Refining a nanobody against ACP-II

An aspartate near the start of the target's chain stood out in this site: it lay on a helix, ringed by hydroxyl groups from the nanobody's CDR2 loop. The target was ACP-II from Arachnia propionica, possibly just one domain of it. Nothing was tested at the bench; all structures and effects on binding were computed.

Target sequence: MSISDLEATLIDVIAEILPDVDLASIHPESTLVELGANSVDRMEIISELLEVCGARVPMVEFVGASTVREIARRAGAKSPAMV

Starting nanobody sequence: QVQLVESGGGSVQAGGSLRLSCAASGTTRKIYIMGWFRQAPGKEREGVAALITRSGSTYYADSVKGRFTVSLDNAKNTVYLQMNSLKPEDTALYYCAAARKLTDYFFDPAAYDYWGQGTQVTVSA

Computed backbone of the complex, before any changes:
């Protein structure tokens, strides 16, 4: 799957967790802060994205990721080698 | 919770076209991949096409690329498979499937949570 598949999925997740945000207003360059997410919302959004994708990316990899694009890119990064 | 009903199967001469439909009903909000599979008698079920519902991205098995097109009508919760330039080798029972996870395993039946009952496609030489 492509980065744009992850971005579209993340936009859907954001709209689910932040129901006052209009889905059509969320773009790859949008930041979670400007969309009104607090630190709890941010953790919920990232956790849900990882759950949907079956990804095993540690939360520390998202430190400093502010935009939809950056978060999606890190969620799609190759996971550490695992069994 | 999710019901999938295929339609549009039938018999056609080689070189012909058919359009399959798959109507989805129930709790469809958390469906991230819609797929088409097929199974000929005595063969394993194989993936044919897949569509990512949020992005619209499409994926095809090599054997059908350029001939088959998958599409989604969100308003009707219906996915279509347009099959052109049909060959006798395309003869199979065609299944619609839906997945609740966004994975790269588009053509692995184990990745899909919901299945239709299938619609028969028969292509005569």
């Amino acid at each position: 799957m492509s980065i744009s598949d992850l971005e579209a999925t993340l936009i859907d997740v954001i709209a689910e967790i932040l129901p006052d945000v209009d889905l059509a207003s969320i773009h790859p360059e949008s930041t979670l802060v400007e969309l009104g997410a607090n630190s709890v919302d941010r953790m919920e959004i990232i956790s849900e994205l990882l759950e949907v994708c079956g990804a095993r990316v540690p939360m520390v990899e998202f430190v400093g990721a502010s935009t939809v694009r950056e978060i999606a890119r890190r969620a799609g990064a190759k996971s550490p080698a695992m069994v | 919770q999710v019901q999938l009903v295929e339609s549009g199967g039938g018999s056609v001469q080689a070189g012909g076209s058919l359009r399959l439909s798959c109507a989805a009903s129930g709790t469809t909000r958390k469906i991230y991949i819609m797929g088409w599979f097929r199974q000929a008698p005595g063969k394993e079920r194989e993936g044919v096409a897949a569509l990512i519902t949020r992005s619209g991205s499409t994926y095809y098995a090599d054997s059908v690329k350029g001939r088959f097109t998958v599409s989604l009508d969100n308003a009707k919760n219906t996915v279509y498979l347009q099959m052109n330039s049909l060959k006798p080798e395309d003869t199979a029972l065609y299944y619609c499937a839906a997945a609740r996870k966004l994975t790269d395993y588009f053509f692995d039946p184990a990745a899909y949570d919901y299945w239709g009952q299938g619609t028969q496609v028969t292509v005569s030489a």

Residues are numbered sequentially along each chain, not by an antibody scheme. The aspartate was D5, in a largely helical, acidic site. In each round, a script made substitutions in the current lead, the best design so far.

Round 1 made S55→M/D104→L. In CDR2, S55 had hydrogen-bonded to and rested against the target's D5; in CDR3, D104 had hydrogen-bonded to the backbone of the target's M1. Judged against the starting design, the variant's predicted hold was far looser. No reliable binding pose emerged. Both new side chains lacked the old polar groups, so either could have been responsible.

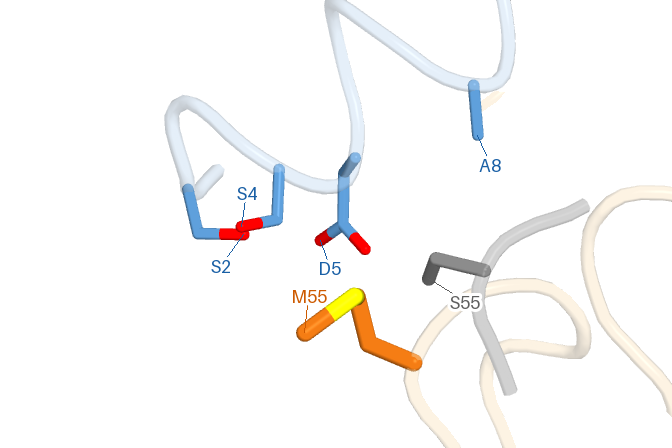
S55→M near the target's S2, S4, D5 and A8, with the old side chain gray, the new one orange and target residues blue. In every panel, a dashed line is a polar contact in that particular model; a bond that most other predictions lack is treated as absent in the text.

Round 2 tried S55→G/L102→F. S55 had bonded to D5, while L102 in CDR3 had nestled against the target's M1 and T9 and shared a backbone hydrogen bond with its V52. The variant was expected to bind far less tightly than the current lead, and could not be placed with confidence. Glycine removed a hydroxyl and phenylalanine added bulk, but their effects were inseparable.

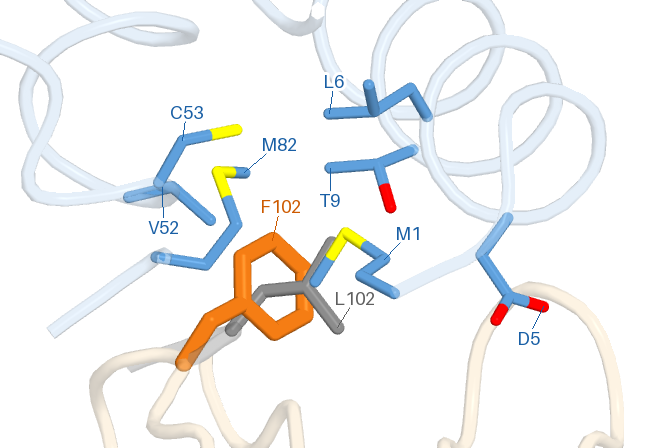
L102→F among the target's M1, D5, L6, T9, V52 and C53.

Round 3 examined D104→I alone, replacing the aspartate bonded to the target's M1 backbone. Predicted binding was greatly diminished, with no dependable pose. Isoleucine's side chain cannot hydrogen-bond, so that link probably mattered, and its loss might also have accounted for round 1.

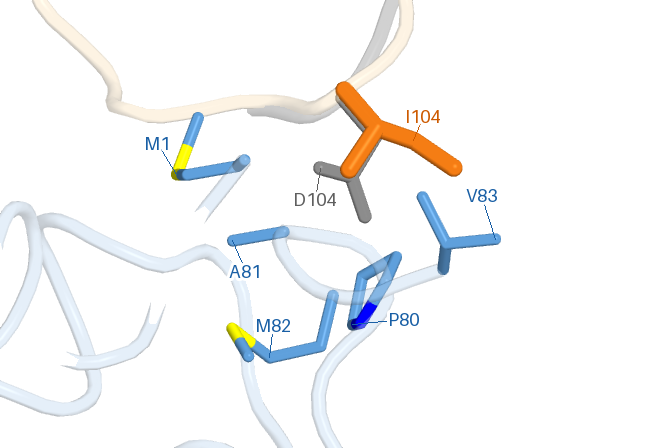
D104→I near the target's M1 and P80 to V83.

Round 4 assessed R29→S/Y105→E. R29 in CDR1 had formed a salt bridge with the target's E16; Y105 in CDR3 had no lasting target contact. The variant was modelled to bind more strongly and became the current lead. Neither new residue engaged the target steadily, and the contacts did not explain the gain. In this lead, however, the binder's K30 paired with E16 as well as E48, perhaps covering for the lost arginine.

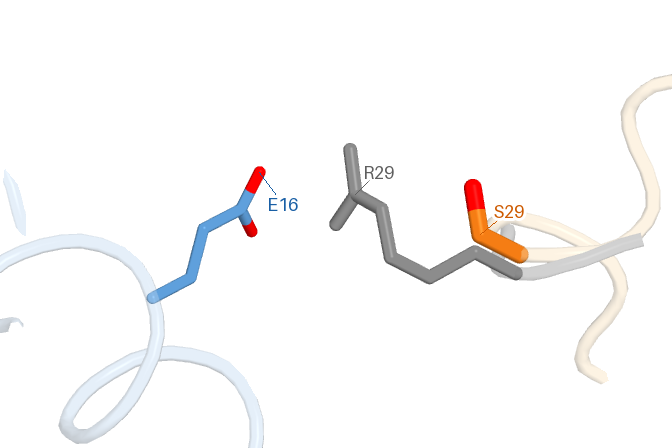
R29→S beside the target's E16.

Round 5 brought Y32→I/R54→L. Y32 in CDR1 had leaned on the target's T9 and V52. R54 in CDR2 had stretched along the target's A8, T9 and D12, forming a salt bridge with D12. The prediction was a large regression from the current lead, with no trustworthy pose. Losing the aromatic ring, the charge pair or both could have undone the fit.

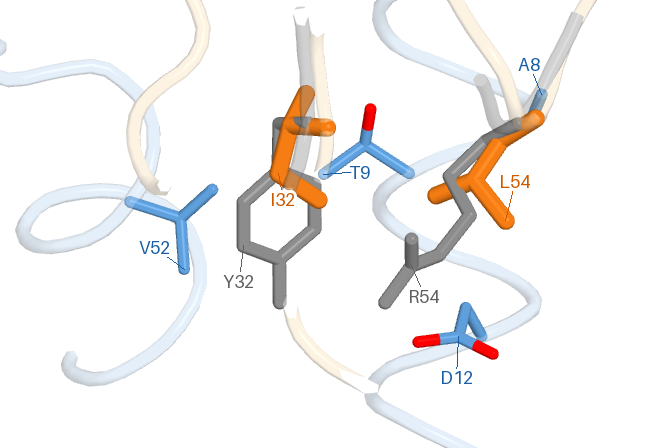
Y32→I/R54→L with the target's A8, T9, D12 and V52.

Round 6 made F106→W, at a CDR3 residue that had lain against the target's M1. The predicted hold was neither firmer nor looser to any clear degree, so the current lead stayed. Tryptophan also lay against M1, suggesting that a larger ring fitted but added little.

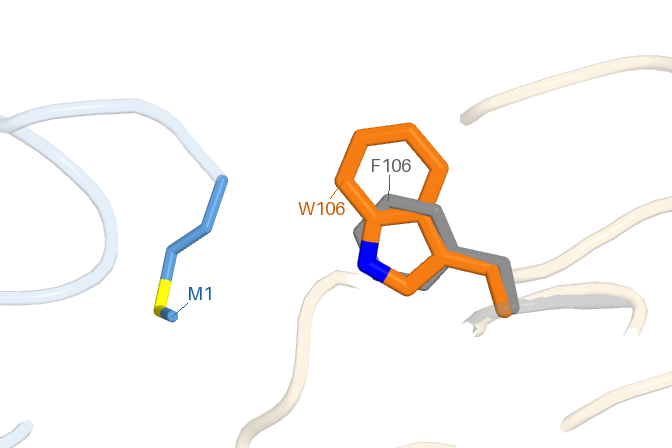
F106→W beside the target's M1.

Round 7 tested K30→R/Y32→F. K30 had bridged to the target's E16 and E48, and Y32 had covered its T9 and V52. The variant was expected to bind much less tightly than the current lead, and its placement was uncertain. Although charge and ring were both preserved, the lysine's shape or the tyrosine's hydroxyl may have mattered; the contacts did not settle it.

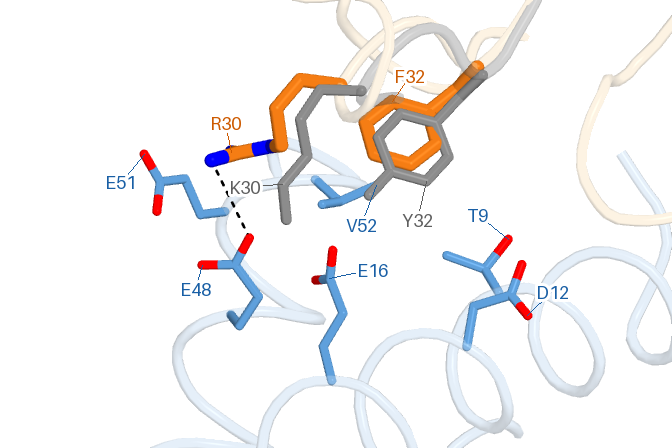
K30→R/Y32→F near the target's T9, E16, E48 and V52.

Round 8 examined I52→N/D104→W. The binder's I52, in CDR2, had pressed on the target's D5, while D104 both touched M1 and bonded to its backbone. Computed binding was sharply diminished, and no convincing pose was found. Losing the aspartate might have sufficed, as in round 3, so the effect of asparagine remained unknown.

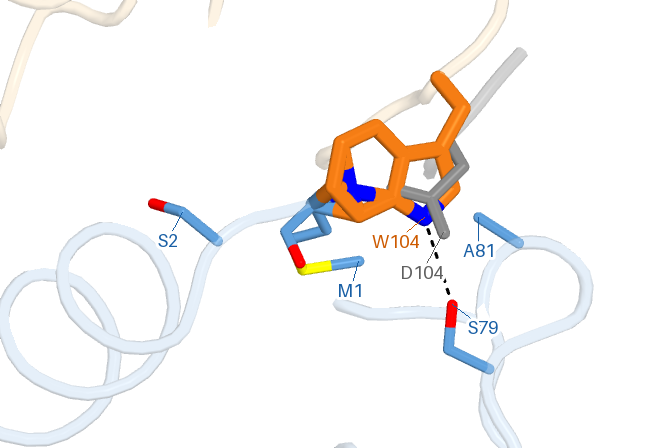
D104→W near the target's M1, S2, S79 and A81.

Round 9 assessed Y32→L/L102→T. Y32 had touched the target's T9 and V52; L102 now sat against M1, T9 and C53, keeping its backbone bond to V52. The variant was modelled to bind far less strongly than the current lead and had no reliable pose. Both side chains had shrunk, possibly leaving the surface around T9 poorly covered.

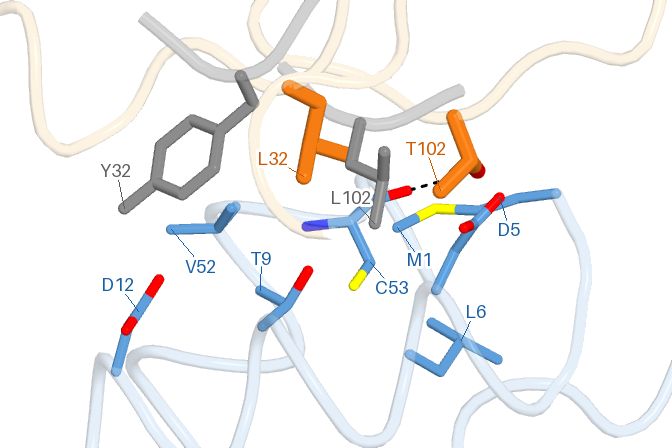
Y32→L/L102→T with the target's M1, T9, V52 and C53.

Round 10 introduced K101→A in CDR3, where the lysine had hydrogen-bonded to the backbone of the target's E51. The prediction was a regression from the current lead. Alanine only grazed the target's V52. The likely cost was the loss of a long, positively charged side chain able to reach a backbone oxygen in an acidic neighbourhood.

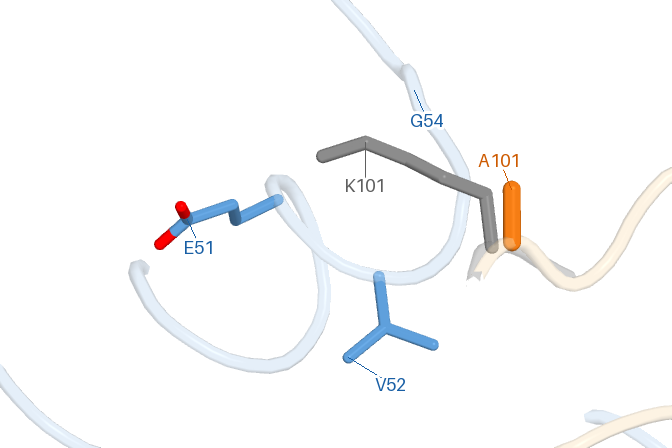
K101→A near the target's E51, V52 and G54.

Round 11 made L102→G, removing the side chain that had met the target's M1, T9 and C53. Against the current lead, the predicted hold was far looser, with no credible pose. Glycine could in principle still make the backbone bond to the target's V52, so the loss pointed to leucine's nonpolar packing or to a loop made too flexible.

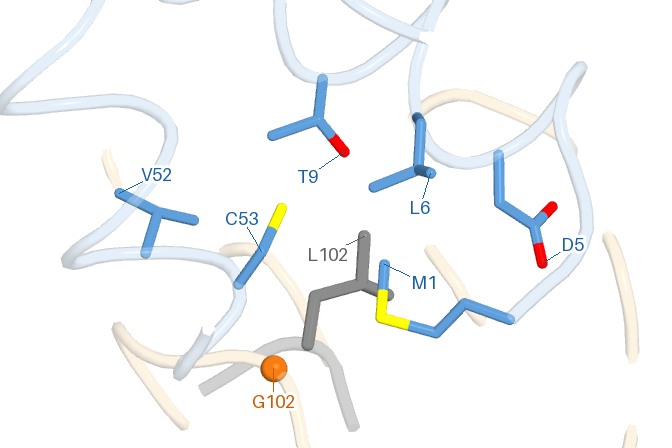
L102→G among the target's M1, D5, L6, T9, V52 and C53.

Round 12 tried R54→H/D104→G. R54 had spanned the target's A8 and T9 and paired with D12, while D104 had held M1. The variant was expected to bind far less tightly than the current lead and could not be confidently positioned. Histidine is shorter than arginine and mostly uncharged, and glycine has no side chain to bond with, so either contact may have failed.

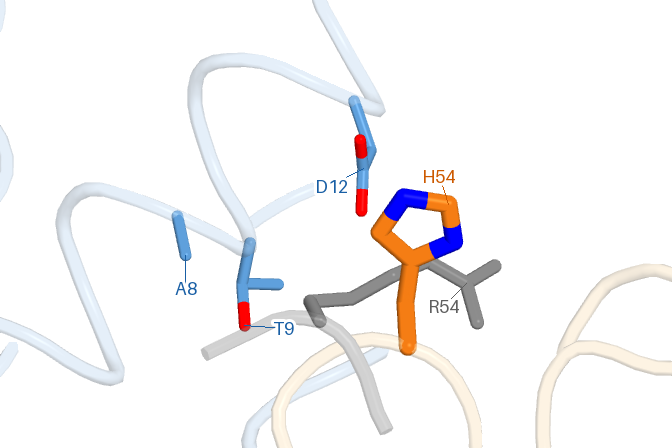
R54→H near the target's A8, T9 and D12.

Round 13 examined I52→V, at the binder residue lying against the target's D5. Predicted binding was enhanced, and this variant became the current lead. Valine kept the D5 contact, and the binder's L102 gained one with the target's L6. Trimming a single carbon while keeping a branched, nonpolar shape may have let the surfaces settle closer together.

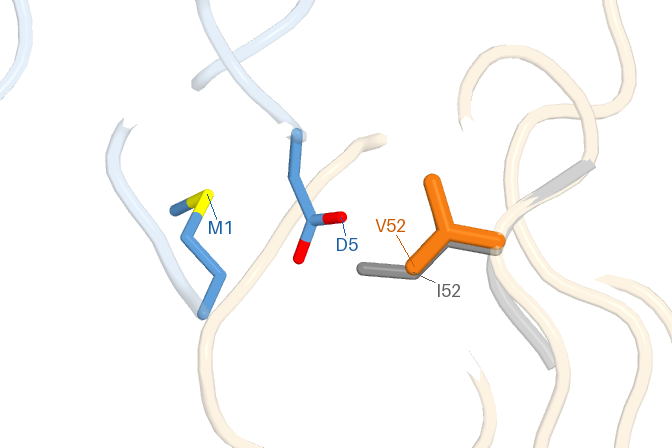
I52→V near the target's M1 and D5.

Round 14 assessed F107→Y/D108→S, at CDR3 positions that had no persistent contact with the target. The variant was modelled to bind more strongly and took over as the current lead. The new residues made no steady contact either, so any explanation was indirect. The loop's shape may have shifted, or shedding a negative charge may have suited the acidic target.

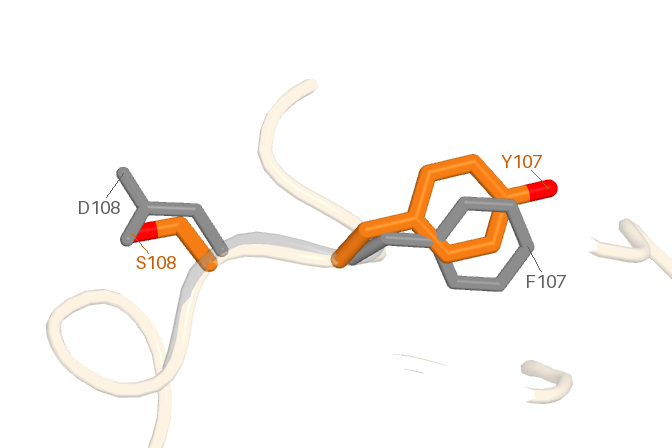
F107→Y/D108→S, with no target residue close enough to be drawn.

Round 15 brought K101→N/F106→Y. In this lead, K101 had both a backbone hydrogen bond and a salt bridge with the target's E51, and F106 rested on M1. The prediction was a steep regression. Asparagine bonded to the backbone of the target's E51 and V52 but offered no salt bridge, while tyrosine merely brushed M1 and D5. Hydrogen bonding apparently could not make up for the lost charge, the reduced packing, or both.

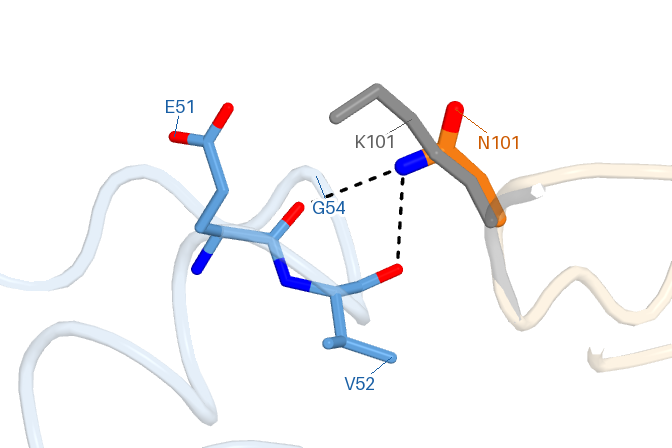
K101→N near the target's E51, V52 and G54.

Round 16 made Y32→K/Y59→F. Y32 had lain over the target's T9 and V52, and Y59 in CDR2 had hydrogen-bonded to D5. The predicted hold was much looser than the current lead's, and no secure pose appeared. Lysine put a charge where a ring had packed, and phenylalanine lacked the hydroxyl for D5; either was a plausible cause.

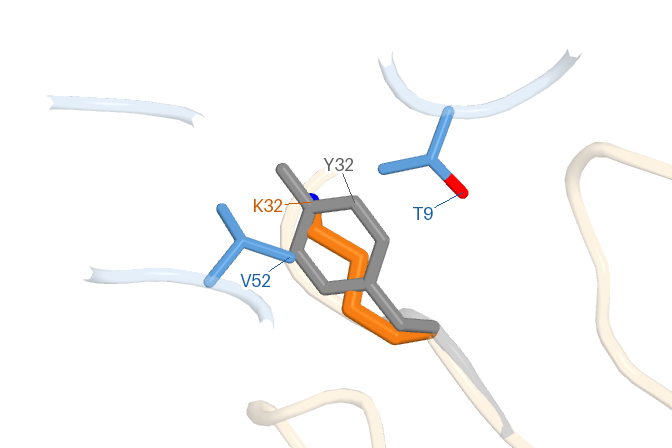
Y32→K near the target's T9 and V52, with the variant laid onto the earlier design's pose.

Round 17 tested R54→L/Y59→F, replacing the arginine paired with the target's D12 and the tyrosine bonded to its D5. The variant was expected to bind far less tightly than the current lead, and lacked a dependable pose. Both target aspartates lost a polar partner, which probably made them costlier to bury.

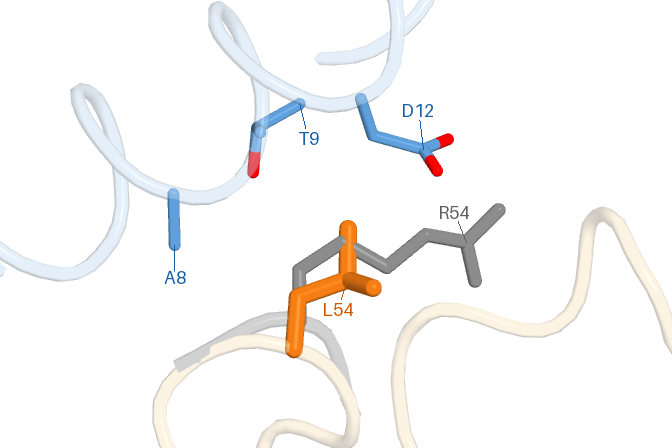
R54→L near the target's A8, T9 and D12.

Round 18 examined Y32→H/F106→Y, at the rings that had touched the target's T9 and V52, and its M1, respectively. Computed binding was greatly diminished relative to the current lead, with no reliable placement. Both new rings were more polar and may have suited those surfaces less well, though neither substitution was tried alone.

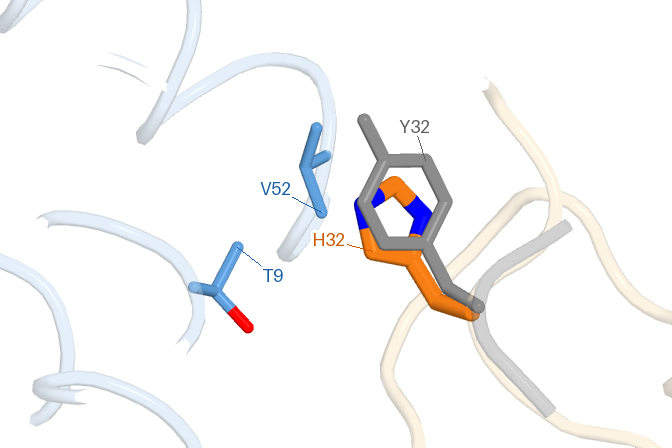
Y32→H near the target's T9 and V52.

The best design overall was the lead from round 14, carrying R29→S/I52→V/Y105→E/F107→Y/D108→S. It was predicted to bind far better than the starting nanobody, with a confidently modelled interface.

Final nanobody sequence: QVQLVESGGGSVQAGGSLRLSCAASGTTSKIYIMGWFRQAPGKEREGVAALVTRSGSTYYADSVKGRFTVSLDNAKNTVYLQMNSLKPEDTALYYCAAARKLTDEFYSPAAYDYWGQGTQVTVSA

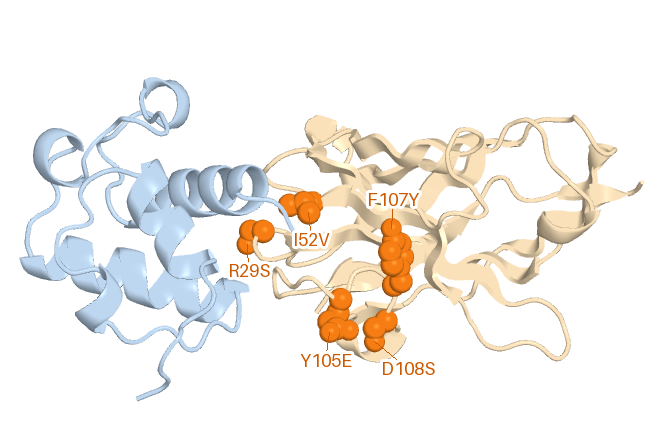
The whole final complex, with the target pale blue, the binder pale orange and side chains that differ from the start as orange spheres.

The predictions favored a binder that met this target's acids with polar or positive partners: hydroxyls from S55, S57 and Y59 for D5, R54 for D12, K30 for E16 and E48, and K101 for E51. They also favored close nonpolar packing, with L102 against the target's M1, D5, L6 and T9, Y32 over its T9 and V52, and a compact valine at binder position 52 against D5. The target's M1 was best served by D104 at its backbone and phenylalanine or tryptophan at binder position 106.

The clearest things to avoid, on these predictions, were stripping the side chain from L102 or K101 and making D104 hydrophobic, each shown by a lone substitution. Every variant altering K30, Y32, R54, S55 or Y59 also fared badly, but always with a second substitution, and S57 was never varied. The modelled gains came from keeping those contacts, trimming one packing residue slightly and changing loop positions at or beyond the edge of the interface.